The target is DNA-binding protein HU from Gammaproteobacteria.

Target sequence: MRKPDLVDAIADRTDLTKDKATDALNVLLDEITKALERKESVNLIGFGSFESRERGARMGKNPQTGEPIQIKASTTVGFKPGKALKEAVND

Starting binder sequence: SNSSNELAVLIIINLLVLGKSPEKLKVAFDLAKDAKLSKKEKKKIRKELKKEVSKEHYDRLKKLAKKNGVDIFAGDDDDQ

Computed backbone of the complex, before any changes:
Amino acid sequence: MRKPDLVDAIADRTDLTKDKATDALNVLLDEITKALERKESVNLIGFGSFESRERGARMGKNPQTGEPIQIKASTTVGFKPGKALKEAVND
Amino acid sequence: SNSSNELAVLIIINLLVLGKSPEKLKVAFDLAKDAKLSKKEKKKIRKELKKEVSKEHYDRLKKLAKKNGVDIFAGDDDDQ
Repeated sequence: MRKPDLVDAIADRTDLTKDKATDALNVLLDEITKALERKESVNLIGFGSFESRERGARMGKNPQTGEPIQIKASTTVGFKPGKALKEAVND
Repeated sequence: SNSSNELAVLIIINLLVLGKSPEKLKVAFDLAKDAKLSKKEKKKIRKELKKEVSKEHYDRLKKLAKKNGVDIFAGDDDDQ
């Protein structure tokens, strides 16, 4: 399923035009992105939460030489499903 | 059938919670006009917003909704 398919589903289920469904989806995605850039979590009511997860710099191993190498600090995005979503996928 | 209004309600709530500008909030307000929400659905939106946003943000949403001709807050005093 791709973004245009989600837009079509929103438009079909809400009587919105495709343009308005696109705007709604883009605002949601943009606000989630901006919040995560600020290292804030985002709760989508009825769905789940997005959060920034930081990994500190650490030592890894060069797979060719076996020697230690430094792995840079990074930020990843985590998703915590809400109760309704957990139940939906197990039914 | 009934599930279409539930989706619109969820989308509106999340847009109102997350929207940071009048332009982005207008998307939610236009959606609320087009969805032709029932009194129960409007009350659900207000209830969820009170849980999720500060009183200051809620009062701002109320003012902006009125400016945009949206009546989702019309029964607010009755919720209390």

All structures and effects on binding described here are computed rather than measured, and each outcome reflects how favorably a predicted interface is rated.

## Step 1: I13F

The substitution I13F, in the binder's first helix, decreases predicted affinity. In the starting design, I13 only grazes target I45, and with phenylalanine in its place the binder can no longer be positioned reliably on the target. The ring may be too bulky for this site, although so marginal a contact does little to explain the loss. The starting design remains the incumbent, the best design so far.

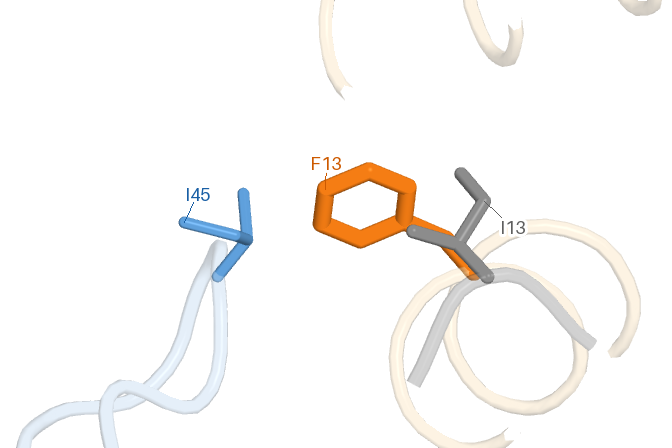
I13F is shown beside target I45, with the old side chain in gray, the new one in orange and the target in blue. The close-ups each come from a single predicted structure, whose polar contacts are dashed; the discussion ignores those that don't recur across predictions.

## Step 2: L15R

With L15R, also in helix 1, predicted binding is reduced. The leucine lies against A24, V27 and L28, a nonpolar patch on a target helix, whereas the arginine variant has no dependable binding geometry. A likely reason is that burying a charge against these side chains costs hydration and offers no polar partner in return. L15 is retained.

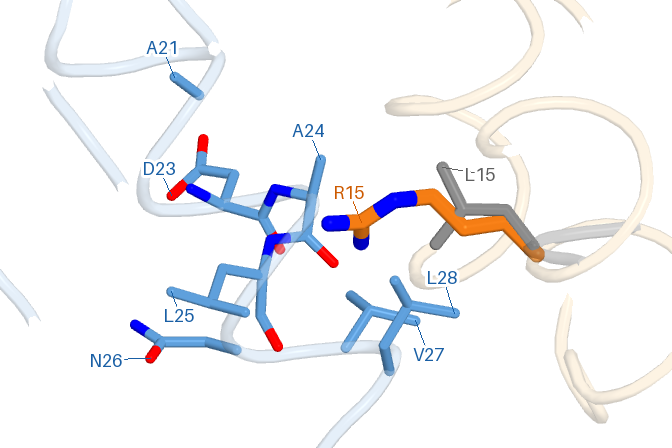
The L15R variant is laid onto the earlier design's pose, with target A21, D23, A24, L25, N26, V27 and L28.

## Step 3: E52H

E52H, in helix 3, yields a better predicted binder. Both the glutamate and the histidine rest on target I45, so no new partner accounts for the gain. A largely neutral ring is plausibly a more suitable neighbor for isoleucine than a charged carboxylate. The E52H variant becomes the incumbent.

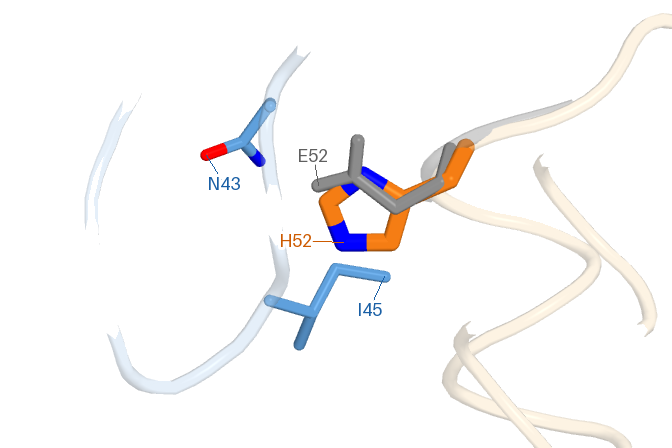
E52H is shown with target N43 and I45.

## Step 4: L7N

Predicted affinity decreases with L7N, near the beginning of helix 1. Binder L7 packs against target R13 and T14, and its replacement leaves the arrangement of the complex uncertain. Although these target residues are polar, the methylene groups of arginine and the methyl group of threonine offer a nonpolar surface, which the polar asparagine probably covers less well. The substitution is discarded.

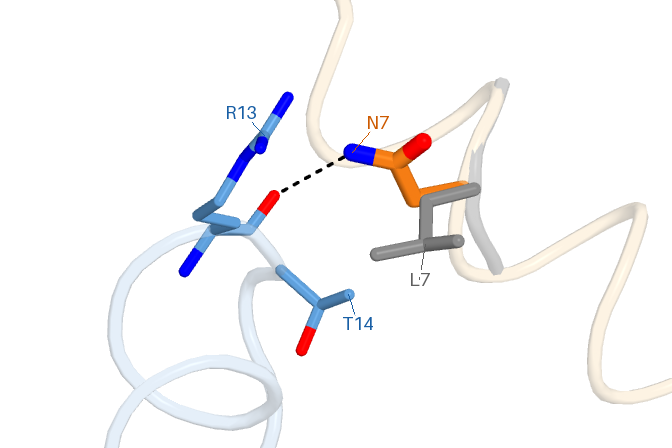
L7N is shown with target R13 and T14.

## Step 5: N14M

N14M, in helix 1, sharply reduces predicted binding. In the incumbent, N14 sits against target L44 and I45 and forms a hydrogen bond to the backbone of I45. Methionine lacks the amide that makes this bond, and no well-defined complex emerges for the variant. This suggests that added hydrophobic surface cannot stand in for a directional contact with the target's main chain. N14 stays.

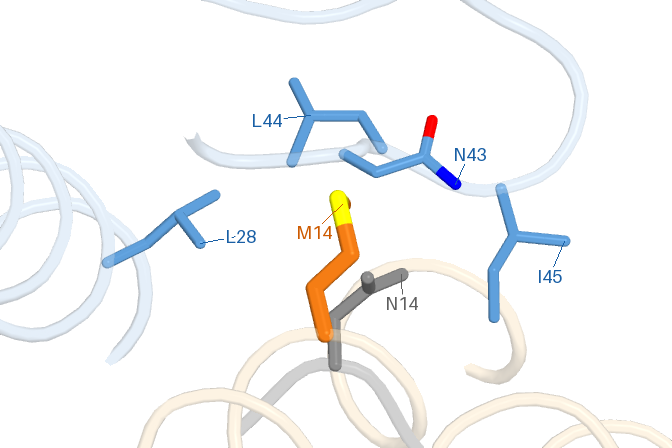
N14M is shown with target L28, N43, L44 and I45.

## Step 6: N14D+L18Y

The helix 1 pair N14D+L18Y gives a far poorer predicted binder. Beforehand, N14 bonds to the backbone of target I45 while L18 contacts target E31 and V42; afterwards, the binder's placement is unreliable. Aspartate resembles asparagine in shape but carries a charge and lacks its hydrogen bond donor, and tyrosine needs more room than leucine. Either substitution or both could be responsible, and neither is carried forward.

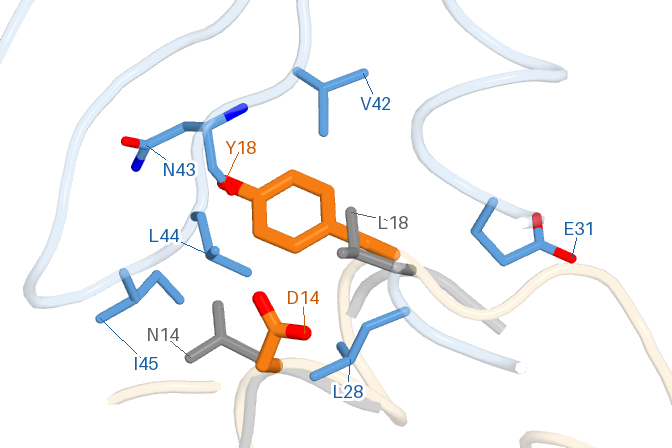
The N14D+L18Y variant is laid onto the earlier design's pose, with target L28, E31, V42, N43, L44 and I45.

## Step 7: V27I

Predicted binding is essentially unchanged by V27I in the binder's second helix. The isoleucine meets target D23, A24 and V27, just as the valine does. The site appears to accept a slightly larger branched side chain without profiting from it, and the incumbent keeps its valine.

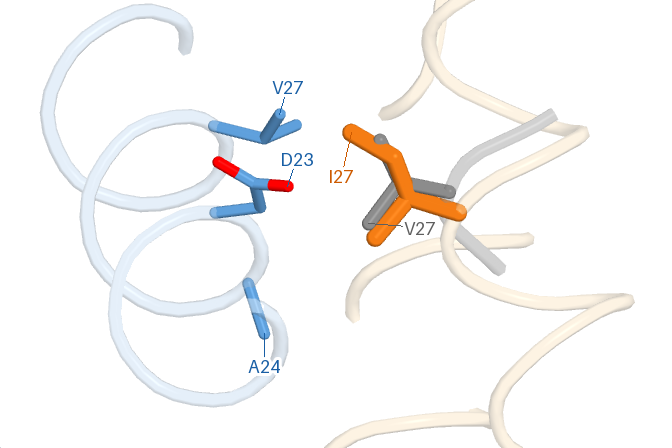
Binder V27I is shown with target D23, A24 and V27.

## Step 8: L10F

L10F, in helix 1, leaves predicted affinity about where it was. The leucine makes only glancing contact with I45 and G46 in a target loop, while the phenylalanine settles against target F47. Aromatic rings often pack well together, but here the change of partner brings no evident net benefit. L10 is retained.

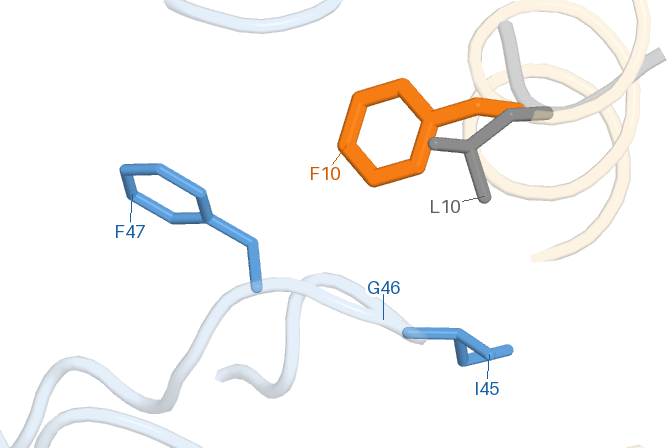
L10F is shown with target I45, G46 and F47.

## Step 9: S4T

The S4T variant, altered in the binder's N-terminal loop, is a comparable predicted binder. Serine touches target T14, whereas threonine makes no consistent contact with the target. Because the contact disappears at no apparent cost, it probably contributes little. The incumbent stands.

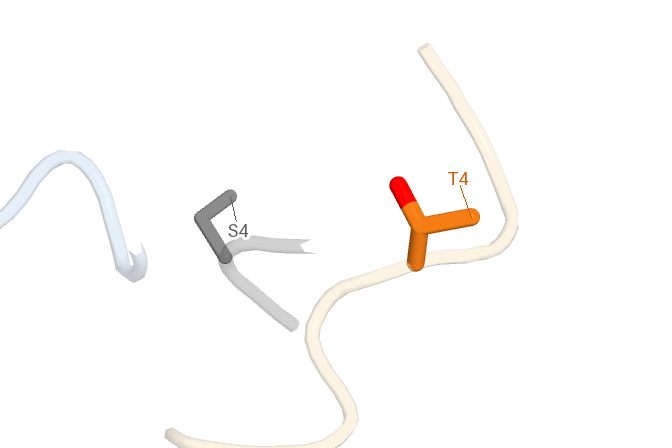
S4T is shown with the old binder laid onto the new pose and no target residue near enough to be drawn.

## Step 10: I13V

I13V, in helix 1, makes no appreciable difference to predicted binding. Like isoleucine, valine merely brushes target I45, and elsewhere binder L31 gains a contact with target K20. Read alongside I13F, the result suggests that position 13 tolerates a smaller aliphatic side chain more readily than a large ring. I13 is kept.

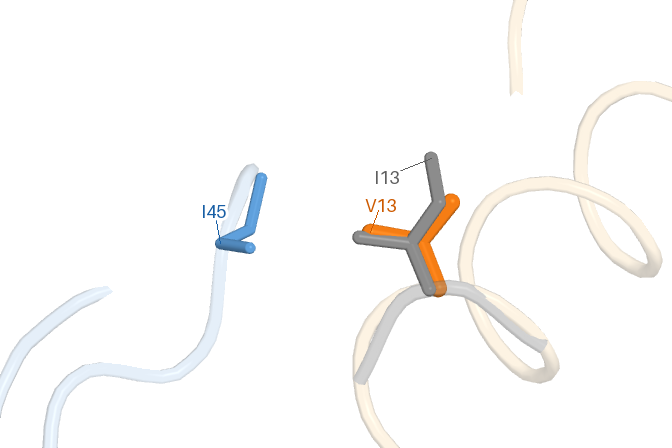
I13V is shown with target I45.

## Step 11: L15F+L31F

Predicted affinity decreases steeply with L15F+L31F, which alters helices 1 and 2. In the incumbent, L15 covers target A24, V27 and L28, and L31 leans on target L16. The variant has no trustworthy docked arrangement. Since both positions remain hydrophobic, size or shape is the likelier problem, but the effect cannot be assigned to either ring alone. Both substitutions are dropped.

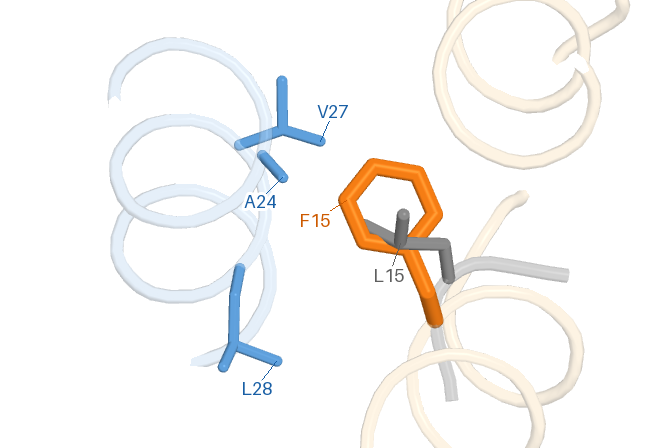
L15F is shown with target A24, V27 and L28.

## Step 12: G19A

With G19A, in the loop following helix 1, predicted binding is improved. The glycine is in faint contact with target E31, and the alanine lightly touches both target V27 and E31, while binder K24 ceases to pack against E31. These small shifts do not clearly explain the gain. Alanine restricts the backbone more than glycine does and may steady the turn between the helices. G19A joins E52H in the incumbent.

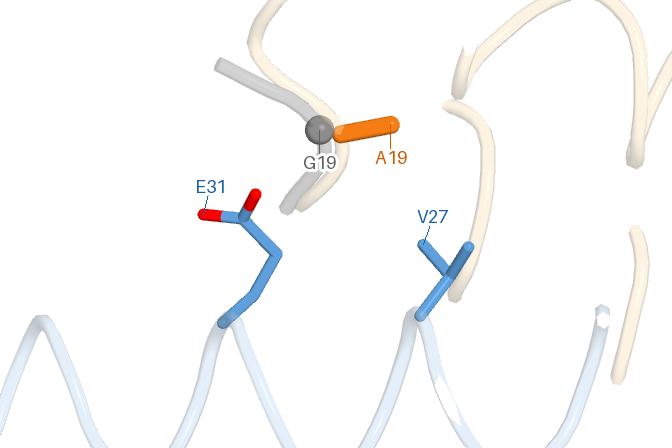
G19A is shown with target V27 and E31.

## Step 13: V27K

V27K, in helix 2, makes the design a poorer predicted binder. In the current incumbent, the valine rests on target D23 and A24; the lysine contacts target V27 instead. Elsewhere, binder S4 gains a backbone-to-backbone hydrogen bond with target R13, and binder K20 and K24 come to lie against target E31 and D30, respectively. These additions evidently do not compensate. Given the neutral result of V27I, the position seems to favor a branched nonpolar side chain over a long charged one, and valine remains.

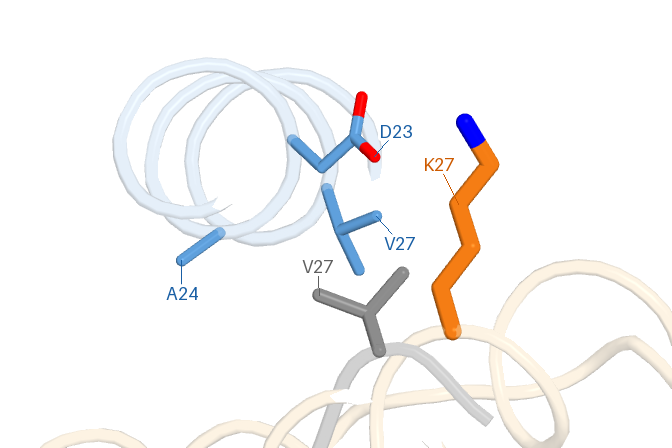
Binder V27K is shown with target D23, A24 and V27.

## Step 14: V17W+H52W

Predicted binding is greatly reduced by V17W+H52W, in helices 1 and 3. Binder V17 and H52 both contact target I45, and so do the tryptophans that replace them. W17 also forms a hydrogen bond to the backbone of target N43, W52 packs against N43, and binder K24 regains its packing with target E31. The contacts therefore do not account for the loss. Two large rings converging on the same part of the target might crowd each other, but their separate effects are unknown. Neither is adopted.

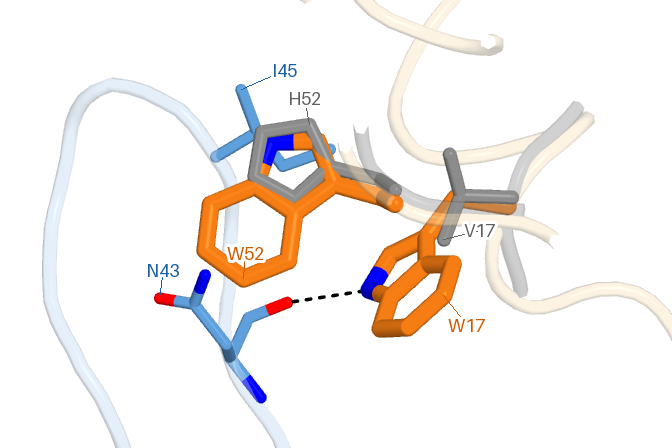
V17W+H52W is shown with target N43 and I45.

## Step 15: A8L+L15V

Predicted affinity increases with A8L+L15V, both in helix 1. At position 8, leucine keeps alanine's contact with target T14 and extends to target L16. At position 15, valine still meets target L28 but gives up A24 and V27. Binder L31 also picks up target K20, while binder K20 comes near target R38, a potentially unfavorable pairing of positive charges. Adding bulk at one site and trimming it at another may seat the helix better, although neither substitution can be credited separately. Both enter the incumbent.

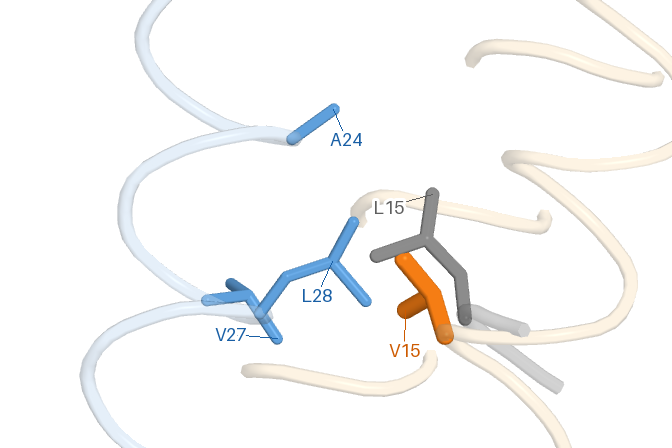
L15V is shown with target A24, V27 and L28.

## Step 16: N14L+K24V

The N14L+K24V variant, altered in helices 1 and 2, is a much poorer predicted binder. In the incumbent, N14 holds the backbone of target I45, and K24 lies on target V27 and forms salt bridges with target D30 and E31, close to the like charge of target K34. The nonpolar replacements can supply neither the hydrogen bond nor the salt bridges, and the variant's position on the target is unresolved. The outcome agrees with that of N14M, but it leaves the cost of K24V itself unknown. The incumbent is unchanged.

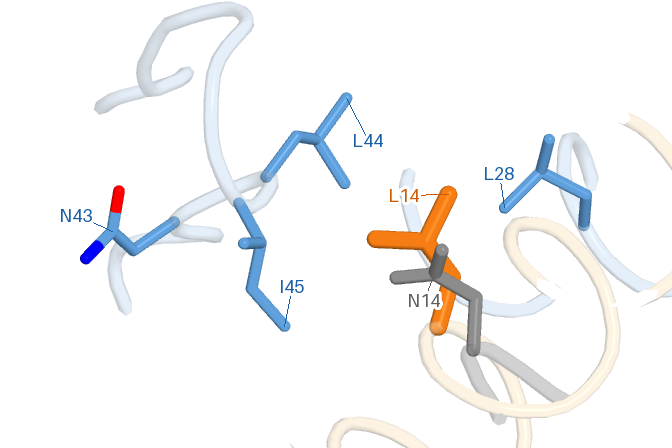
N14L is shown with target L28, N43, L44 and I45.

## The final design and the target's preferences

The best design overall carries A8L+L15V+G19A+E52H. It is a far better predicted binder than the starting design, and its interface is modelled with confidence.

Final binder sequence: SNSSNELLVLIIINVLVLAKSPEKLKVAFDLAKDAKLSKKEKKKIRKELKKHVSKEHYDRLKKLAKKNGVDIFAGDDDDQ

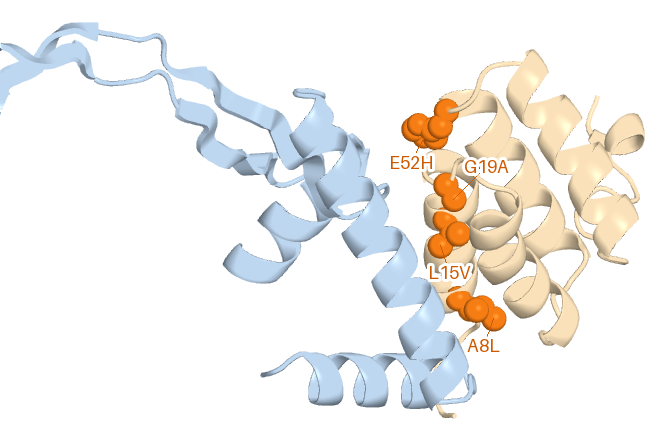
The whole final complex is shown with the target in pale blue, the binder in pale orange and the side chains that differ from the start as orange spheres.

The predictions favor a binder face built mainly from aliphatic side chains of moderate size. On helix 1, L7 and L8 cover target R13, T14 and L16, L10 meets target I45 and G46, V15 meets target L28, and L18 lies against target E31 and V42. On helix 2, valine or isoleucine at position 27 fits against target D23, A24 and V27, and L31 reaches target L16 and K20. Histidine is preferred to glutamate at binder position 52, beside target I45, and alanine to glycine at binder position 19.

Among the polar contacts, the best supported is the hydrogen bond between binder N14 and the backbone of target I45, since every variant lacking this asparagine has much lower predicted affinity. Binder K24 pairs with target D30 and E31, and binder D34 with target K20. These complementary charges persist in the final model, though no step isolates their value.

The predictions disfavor replacing N14, placing a positive charge at binder position 15 or 27, or exchanging L7 for a small polar residue. Large aromatic side chains also call for caution: phenylalanine is tolerated at position 10, but predicted binding falls with it at position 13, and falls steeply with paired phenylalanines at 15 and 31 or paired tryptophans at 17 and 52. In these models, HU is best matched by compact nonpolar packing around an asparagine that reaches its backbone.